Redesigning a nanobody against a bacterial DUF2283 domain-containing protein

The target, a DUF2283 domain-containing protein: MRLSYHADTDSLYIHLVERPGTEAQEVAPGIVVDFDDSGKPVGIDIDHAQSVLDLTTLEAESLPLKVSTA

The starting nanobody and first baseline, numbered sequentially along its chain: QVKLEESGGGLVQAGGSLRLSCAASERTPEIRTMAWFRQAPGAEREFVAVISWYEDSTYYADSVKGRFTISRDNAKVTVYLQMNNLKREDTAVYFCAVGIRHGLSYKEKNFAYWGQGTQVTVSS

Computed backbone of the complex, before any changes:
């Protein structure tokens, strides 16, 4: 999962998987979910990110991460 | 409103190369992806390639992978399509398009602004 903040647009894009989408659905004002052809979510686009999110911190707990090479 | 102007089309022999350009009329935050589509006579318009404006991400149709390269120059507000090893099946009008959302897509409906198209003709 990859988070990309785009300052020029004040938007946060969350890449759930690294695949393109074919359908989009606005699930709330300024929050759009992208889906692939199978109906699986691939990304989330959050507009006005600084006004709706706390971007000064990021905490993740209990993620099933694999050890990667350094 | 974003206006798009394609250039670089023309007549080329099979096996040859062309480079298409698409310049946007203004720098705007609305530009989040840019793409190339094409339409052969009597066919539906089909996806060719898409590039993210703010990330290092691209996606290609299977029919052009390894032969075509999409690239961008953010300072010139321009996207390019380098087309190598051209085939007769690549003959089409090529359209530039702008997506206003950051996610890559290959569906026409996810693109808000379109150019007028430039003709590419591949001869034997």
């Amino acid at each position: 999962m990859r988070l990309s903040y785009h300052a020029d647009t004040d938007s946060l894009y969350i890449h759930l998987v690294e695949r393109p989408g074919t359908e989009a659905q606005e699930v709330a004002p300024g929050i759009v979910v992208d889906f692939d052809d199978s109906g699986k979510p691939v990304g989330i686009d959050i507009d006005h990110a600084q006004s709706v999110l706390d971007l000064t911190t990021l905490e993740a707990e209990s993620l099933p991460l694999k050890v990667s090479t350094a | 409103q974003v206006k798009l102007e394609e250039s670089g089309g023309g007549l080329v022999q099979a096996g040859g190369s062309l480079r298409l350009s698409c310049a946007a009329s203004e720098r705007t935050p609305e530009i989040r992806t840019m793409a190339w589509f094409r339409q052969a006579p009597g066919a539906e318009r089909e996806f060719v390639a898409v590039i993210s404006w703010y990330e290092d991400s691209t996606y290609y149709a299977d029919s052009v992978k390894g032969r075509f390269t999409i690239s961008r120059d953010n300072a010139k507000v321009t996207v390019y399509l380098q087309m190598n090893n051209l085939k007769r099946e690549d003959t089409a009008v090529y359209f530039c398009a702008v997506g206003i959302r950051h996610g890559l897509s290959y569906k026409e409906k996810n693109f808000a602004y379109w150019g007028q198209g430039t003709q590419v003709t591949v001869s034997s």

Every structure and every change in binding described here is predicted, not measured.

Suppose only designs predicted to improve binding are worth keeping. Does the nanobody with Arg32Lys and Glu55Ala qualify?

Result: It doesn't; predicted binding goes down. In the baseline, Arg32 in the CDR1 loop rests against target Thr9. Glu55 in CDR2 forms a salt bridge with target Arg2 and hydrogen bonds with Ser4, His6 and His15. Alanine's side chain can do neither, which may explain why this design has no reliable modelled position on the target.

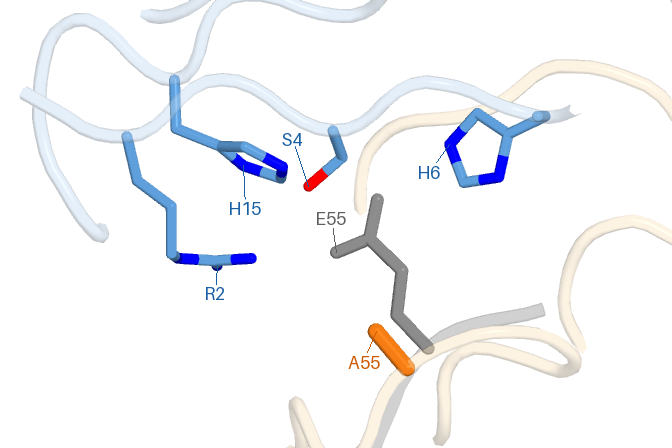
Glu55Ala beside target Arg2, Ser4, His6 and His15, with the old side chain gray, the new one orange and target residues blue. In every panel, a dashed line is a polar contact in that particular model; the text follows the consensus of the predictions, so the two can differ.

Are the CDR3 edits Gly103Pro, Leu104His and Tyr106Arg deleterious to binding?

Result: Yes, they are predicted to be, and no dependable pose emerges. Baseline Gly103 only grazes the target, but its neighbor Leu104 makes a backbone-to-backbone hydrogen bond with target Gly21, which a rigid proline could disturb. Arginine also removes the Tyr106 ring, which lies against target Pro20 and Thr22 while hydrogen bonding to Asp37.

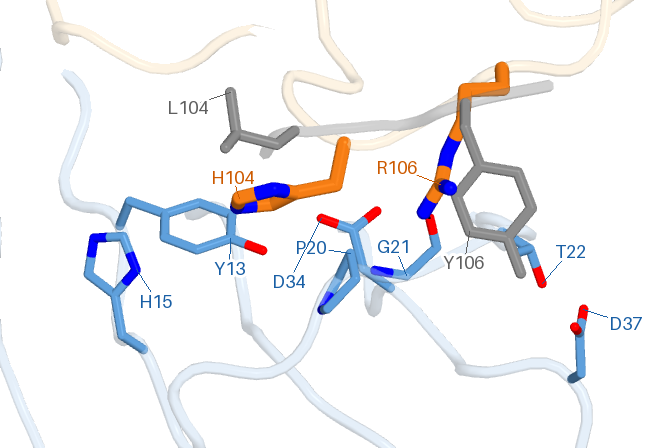
Leu104His and Tyr106Arg near target Pro20, Gly21, Thr22 and Asp37.

Is binding better after Tyr59Gln, His102Tyr and Leu104Val, or not?

Result: Not better; it is predicted to be about the same, so the baseline stays. Gln59 in CDR2 still meets target Pro20, and Val104 touches it too while keeping the backbone bond. In CDR3, Tyr102 retains histidine's hydrogen bond to target Thr9 but loses those to His6 and Ser11. Elsewhere, nanobody Tyr54 bonds to target Asp8 and Arg101 pairs with target Asp45, while Arg32 leaves target Thr9. Gains and losses may cancel.

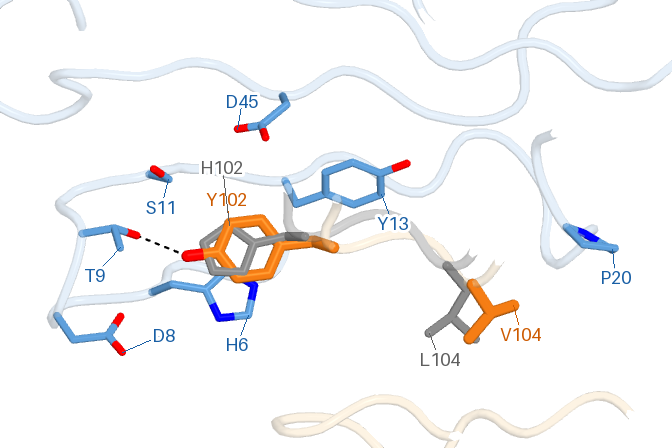
His102Tyr and Leu104Val with target His6, Thr9, Ser11, Tyr13 and Pro20.

What do Tyr54Phe and Glu55Ser do to target engagement?

Result: They probably weaken it, and the complex cannot be modelled with confidence. Phenylalanine keeps the ring that CDR2's Tyr54 sets against target His6 and Asp8. Serine looks the more drastic change, being uncharged and probably too short to reach all of Glu55's partners.

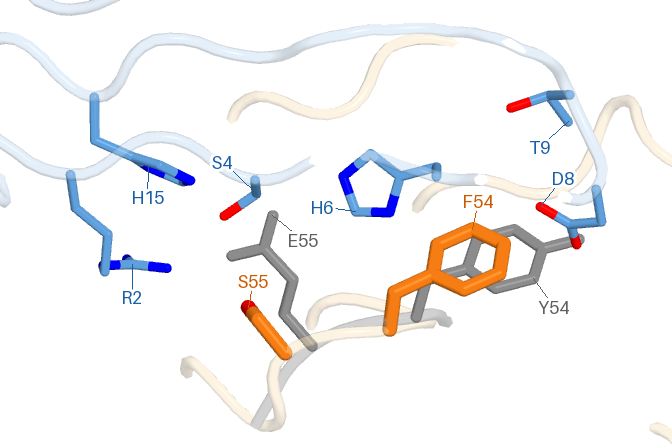
Glu55Ser and Tyr54Phe with target Arg2, Ser4, His6, Asp8 and His15.

If predicted improvement is the requirement, do Glu55Ser, Gly103Ala and Ser105Arg qualify?

Result: They don't; computed binding falls, with no trustworthy pose. The salt bridge partner of target Arg2 is again removed, and a bulky arginine replaces Ser105, which hydrogen bonds to the backbone of target Gly21. Either could mask whatever the small edit at 103 does.

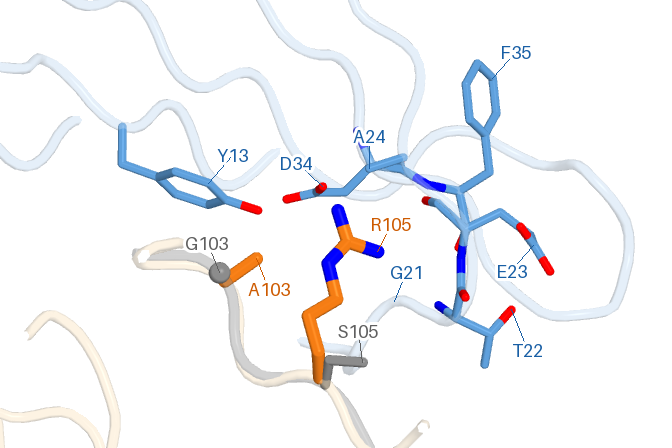
Ser105Arg and Gly103Ala, overlaid on the baseline pose, near target Tyr13, Gly21, Thr22 and Asp34.

Do Pro29Val, Glu55Pro and Arg101Glu harm binding?

Result: Yes, harm is predicted, and the nanobody finds no convincing placement. Pro29 in CDR1 only brushes the target, but the other edits each remove a salt bridge partner. Arg101 in CDR3 pairs with target Asp34, so glutamate there would be expected to turn attraction into repulsion.

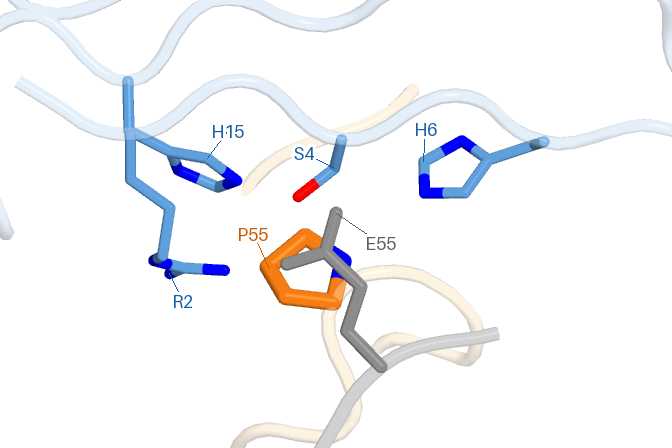
Glu55Pro, overlaid on the baseline pose, beside target Arg2, Ser4, His6 and His15.

Is binding better with Ser57Trp and His102Asn?

Result: Better, yes, by prediction, and this design becomes the baseline. Ser57 in CDR2 hardly reaches the target, whereas tryptophan lays its broad ring against target Tyr13 and His15. Asn102 keeps hydrogen bonds to target His6 and Ser11, gives up Thr9, and bonds to Asp45 through both side chain and backbone. The added packing, the new polar partner or both could be responsible.

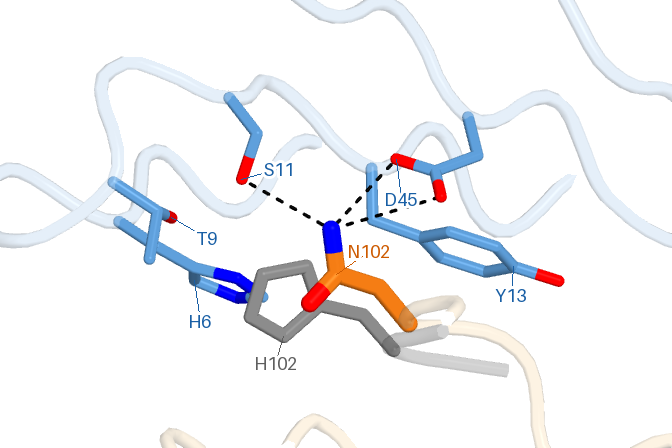
His102Asn with target His6, Thr9, Ser11, Tyr13 and Asp45.

Predict the consequence of Trp57Gln, Tyr59Phe and Leu104Phe for target engagement.

Result: Probably weaker engagement. Gln57 hydrogen bonds to target Arg2 but gives up the packing on Tyr13 and His15. Both phenylalanines touch target Pro20, and Phe104 makes the backbone bond to target Gly21, which Leu104 scarcely touches in this baseline. Losing the tryptophan's surface therefore seems the likeliest cost.

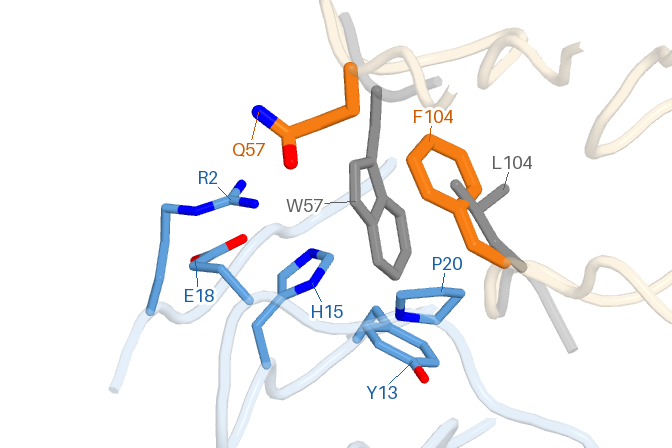
Trp57Gln and Leu104Phe with target Arg2, Tyr13, His15 and Pro20.

Do Pro29His, Arg32Met and Ile100Thr earn a place by improving binding?

Result: They do; predicted binding goes up, and all are carried into the baseline. His29 settles against target Asp8 and Thr9, where proline made little contact. Met32 still touches target Thr9 but lacks the salt bridge that Arg32 makes with target Asp47 in the outgoing baseline, and Asn102 loses its backbone bond to target Asp45. Position 100 in CDR3 makes no consistent contact either way. His29 is a plausible source of the gain, though it is not tested alone.

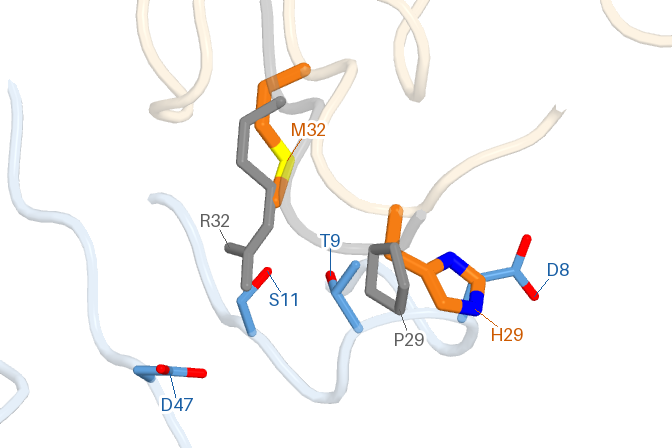
Arg32Met and Pro29His with target Asp8, Thr9 and Asp47.

Are Met32Lys and Gly103Ala deleterious to binding?

Result: No; they are predicted to be advantageous, and the baseline takes both. Lys32 has less contact with target Thr9 than methionine did, while Ala103 now fits against target Gly21 and Asp34. Nearby, nanobody Arg101 reaches target Ala24, Lys107 gains a salt bridge with target Asp37, and Asn110 presses on target Thr22. However, Trp57 leaves target Tyr13, and Asn102 loses its bonds to target His6 and Ser11.

The added methyl may fill a small gap and help seat CDR3. Lys32 and Ala103 each appeared earlier in weaker designs that also lacked Glu55, a reminder that a combined outcome does not judge each edit.

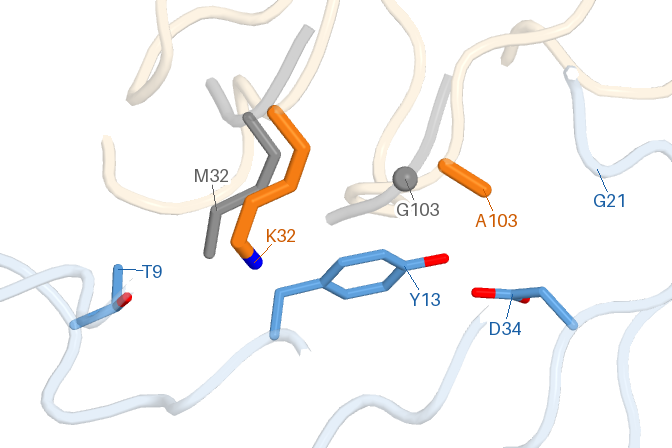
Gly103Ala and Met32Lys with target Thr9, Tyr13, Gly21 and Asp34.

Is binding better after Ser105Leu and Tyr106Asn, or not?

Result: Not. It is predicted to be far worse, with no reliable pose. Ser105 now only skims target Gly21 and Thr22, though leucine might crowd them. Asparagine can hydrogen bond, but it lacks both the ring that covers target Pro20 and Thr22 and tyrosine's reach toward Asp37.

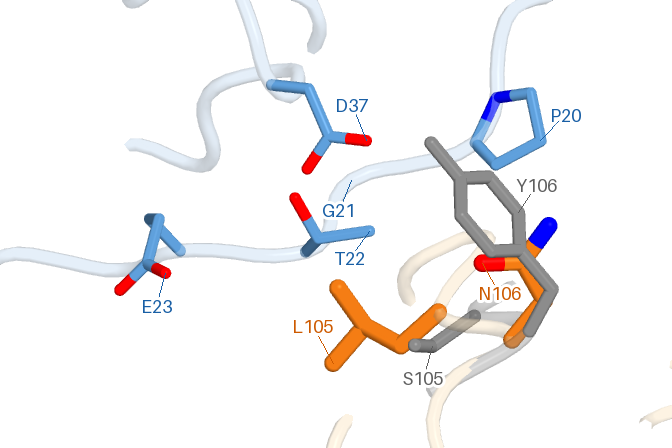
Ser105Leu and Tyr106Asn, overlaid on the baseline pose, near target Pro20, Gly21, Thr22 and Asp37.

What follows for target engagement from Trp57Tyr, Leu104Glu and Tyr106Phe?

Result: Probably much weaker engagement, and no credible complex is modelled. Tyrosine offers target His15 a smaller ring than Trp57 does. Phe106 lacks the hydroxyl that bonds to target Asp37, and Glu104 brings negative charge toward an already acidic target. Any of these could contribute.

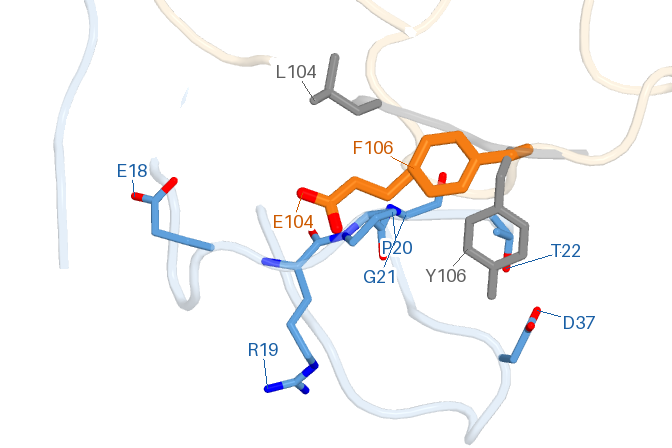
Leu104Glu and Tyr106Phe, overlaid on the baseline pose, near target Pro20, Gly21, Thr22 and Asp37.

With room only for predicted improvements, do Glu55Arg, Ala103Ser and Leu104Ile qualify?

Result: They don't; predicted binding drops sharply and the placement becomes uncertain. The edits at 103 and 104 are chemically modest. Arg55, however, would put a positive charge where glutamate paired with target Arg2, making repulsion a reasonable suspect.

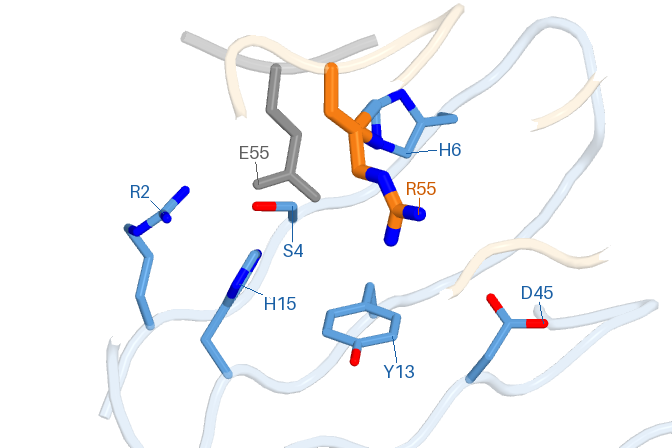
Glu55Arg with target Arg2, Ser4, His6 and His15.

Is the combination of Lys32Tyr and Ala103Tyr deleterious?

Result: Yes, strongly so in the prediction. Yet Tyr32 packs against target Thr9, and Tyr103 adds target Tyr13 to alanine's contacts. Trp57 also reaches target Glu18 and Arg19, and Asn102 regains its bond to target His6. Meanwhile, His29 and Tyr54 lose target Thr9, and Asn110 stops packing on target Thr22. The contacts alone don't explain so large a drop, although the rings may be displacing their neighbors.

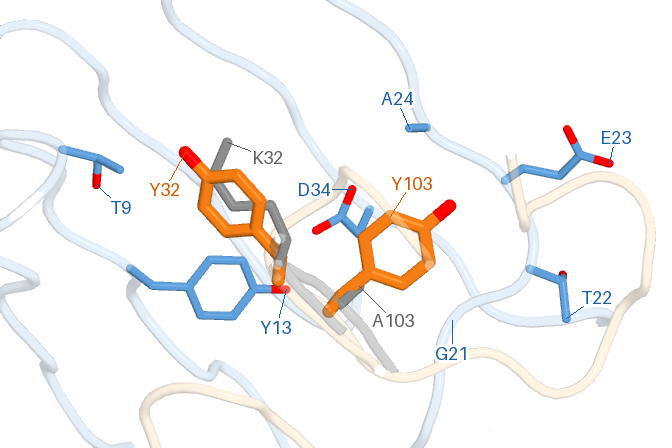
Ala103Tyr and Lys32Tyr with target Thr9, Tyr13, Gly21 and Asp34.

Does binding improve after Tyr106Ser and Lys107Gly?

Result: No, computed binding is far worse. Neither new residue holds a lasting contact, so the pair's packing on target Pro20 and Thr22 disappears, along with the hydrogen bond and salt bridge to Asp37. Ala103 also slips off target Gly21. A restored bond from Ser105 to that glycine's backbone seems too little compensation.

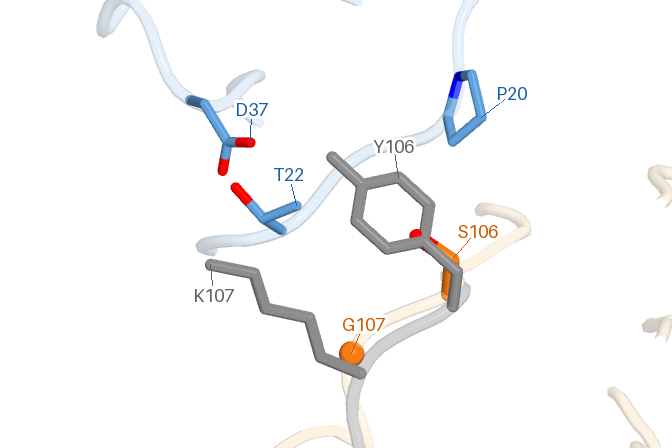
Tyr106Ser and Lys107Gly with target Pro20, Thr22 and Asp37.

Predict the effect of His29Asn and Tyr54Thr on target engagement.

Result: Probably far weaker engagement, without a dependable pose. His29 leans on target Thr9, and Tyr54 spans His6, Asp8 and Thr9. Replacing both rings with smaller side chains plausibly leaves this target loop poorly covered.

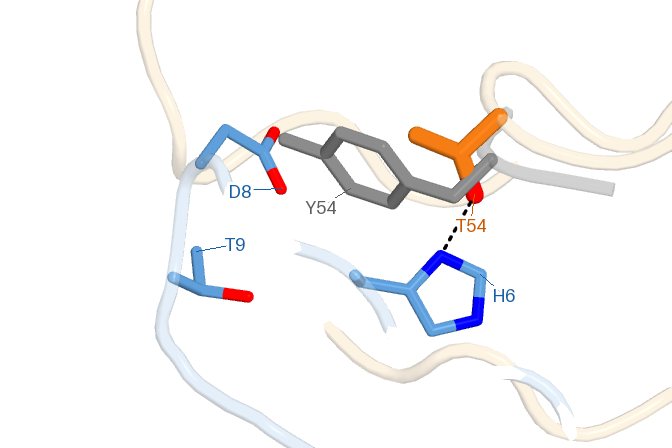
Tyr54Thr with target His6, Asp8 and Thr9.

Do Glu55Gln and Arg101Phe meet the requirement of improved binding?

Result: They don't; predicted binding falls steeply and the nanobody shifts. Gln55 has nearly glutamate's shape, yet only grazes target His6 and His15. Phe101 touches target Ala24 and Val32 but cannot form a salt bridge with Asp34. Nanobody Lys32 now pairs with target Asp45 and Asp47, and Tyr54 bonds to target Asp8, while packing by Tyr54, Tyr59 and Asn102 is reduced. The original charge pairs appear to help position the nanobody.

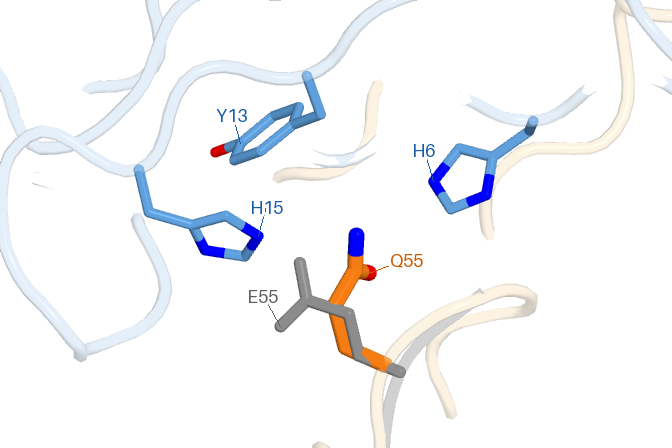
Glu55Gln, with the baseline nanobody overlaid on the new pose, beside target His6, Tyr13 and His15.

Are Tyr59Ser, Leu104Ser and Tyr106Phe deleterious to binding?

Result: Yes, severely by prediction, and no confident placement results. The serines strip bulk from around target Pro20, while Phe106 cannot hydrogen bond to target Asp37. Leu104's bond to target Gly21 needs only its backbone, but the side chain may help shape CDR3.

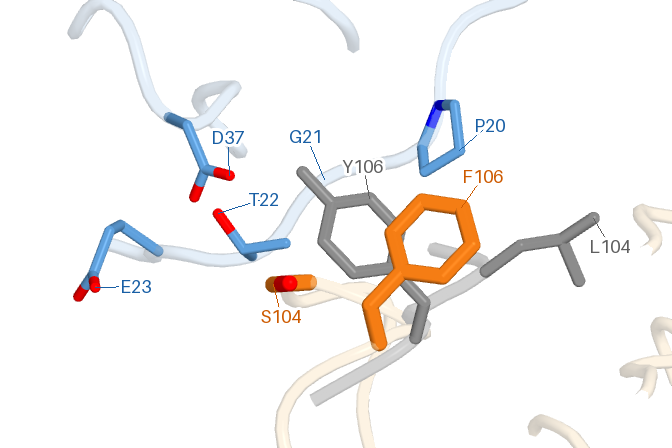
Tyr106Phe and Leu104Ser, overlaid on the baseline pose, near target Pro20, Gly21, Thr22 and Asp37.

The best design overall is the baseline carrying Pro29His, Arg32Lys, Ser57Trp, Ile100Thr, His102Asn and Gly103Ala. It is predicted to bind far better than the start, with moderate confidence in its modelled interface.

Its sequence: QVKLEESGGGLVQAGGSLRLSCAASERTHEIKTMAWFRQAPGAEREFVAVISWYEDWTYYADSVKGRFTISRDNAKVTVYLQMNNLKREDTAVYFCAVGTRNALSYKEKNFAYWGQGTQVTVSS

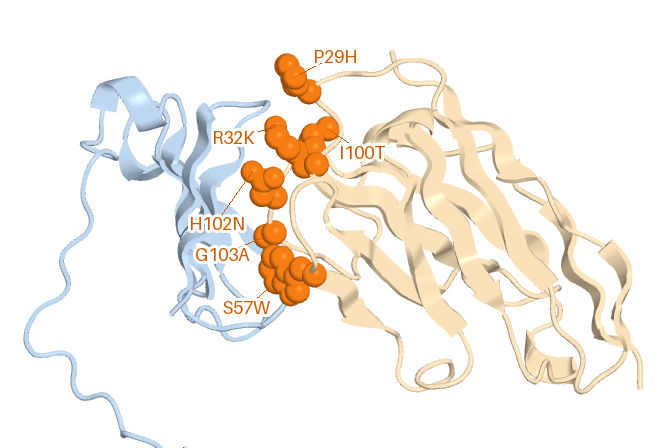
The final complex, with the target pale blue, the nanobody pale orange and side chains that differ from the start as orange spheres.

What does this target want from a binder? Since edits always come in groups, each preference is an inference. The predictions most consistently favor keeping nanobody Glu55, facing target Arg2, Ser4, His6 and His15, and Tyr106, covering target Pro20 and Thr22 and bonding to Asp37. Every design that changes either has weaker predicted binding. They also favor positive side chains in CDR3, where Arg101, Lys107 and Lys109 meet target Asp34, Asp37 and Glu23 respectively, although Lys109 is never varied.

Around these, the predictions favor rings at 29 and 54 against the target's Thr9 loop, tryptophan at 57 against target His15, asparagine at 102 toward target Asp45, and a small alanine at 103. Position 104 should keep its backbone bond to target Gly21, while 32 and 59 appear to accept more than one side chain. The changes to avoid are neutralizing or reversing the charges at 55 and 101, shrinking the contacting rings, removing the Tyr106 hydroxyl and putting a bulky residue at 103.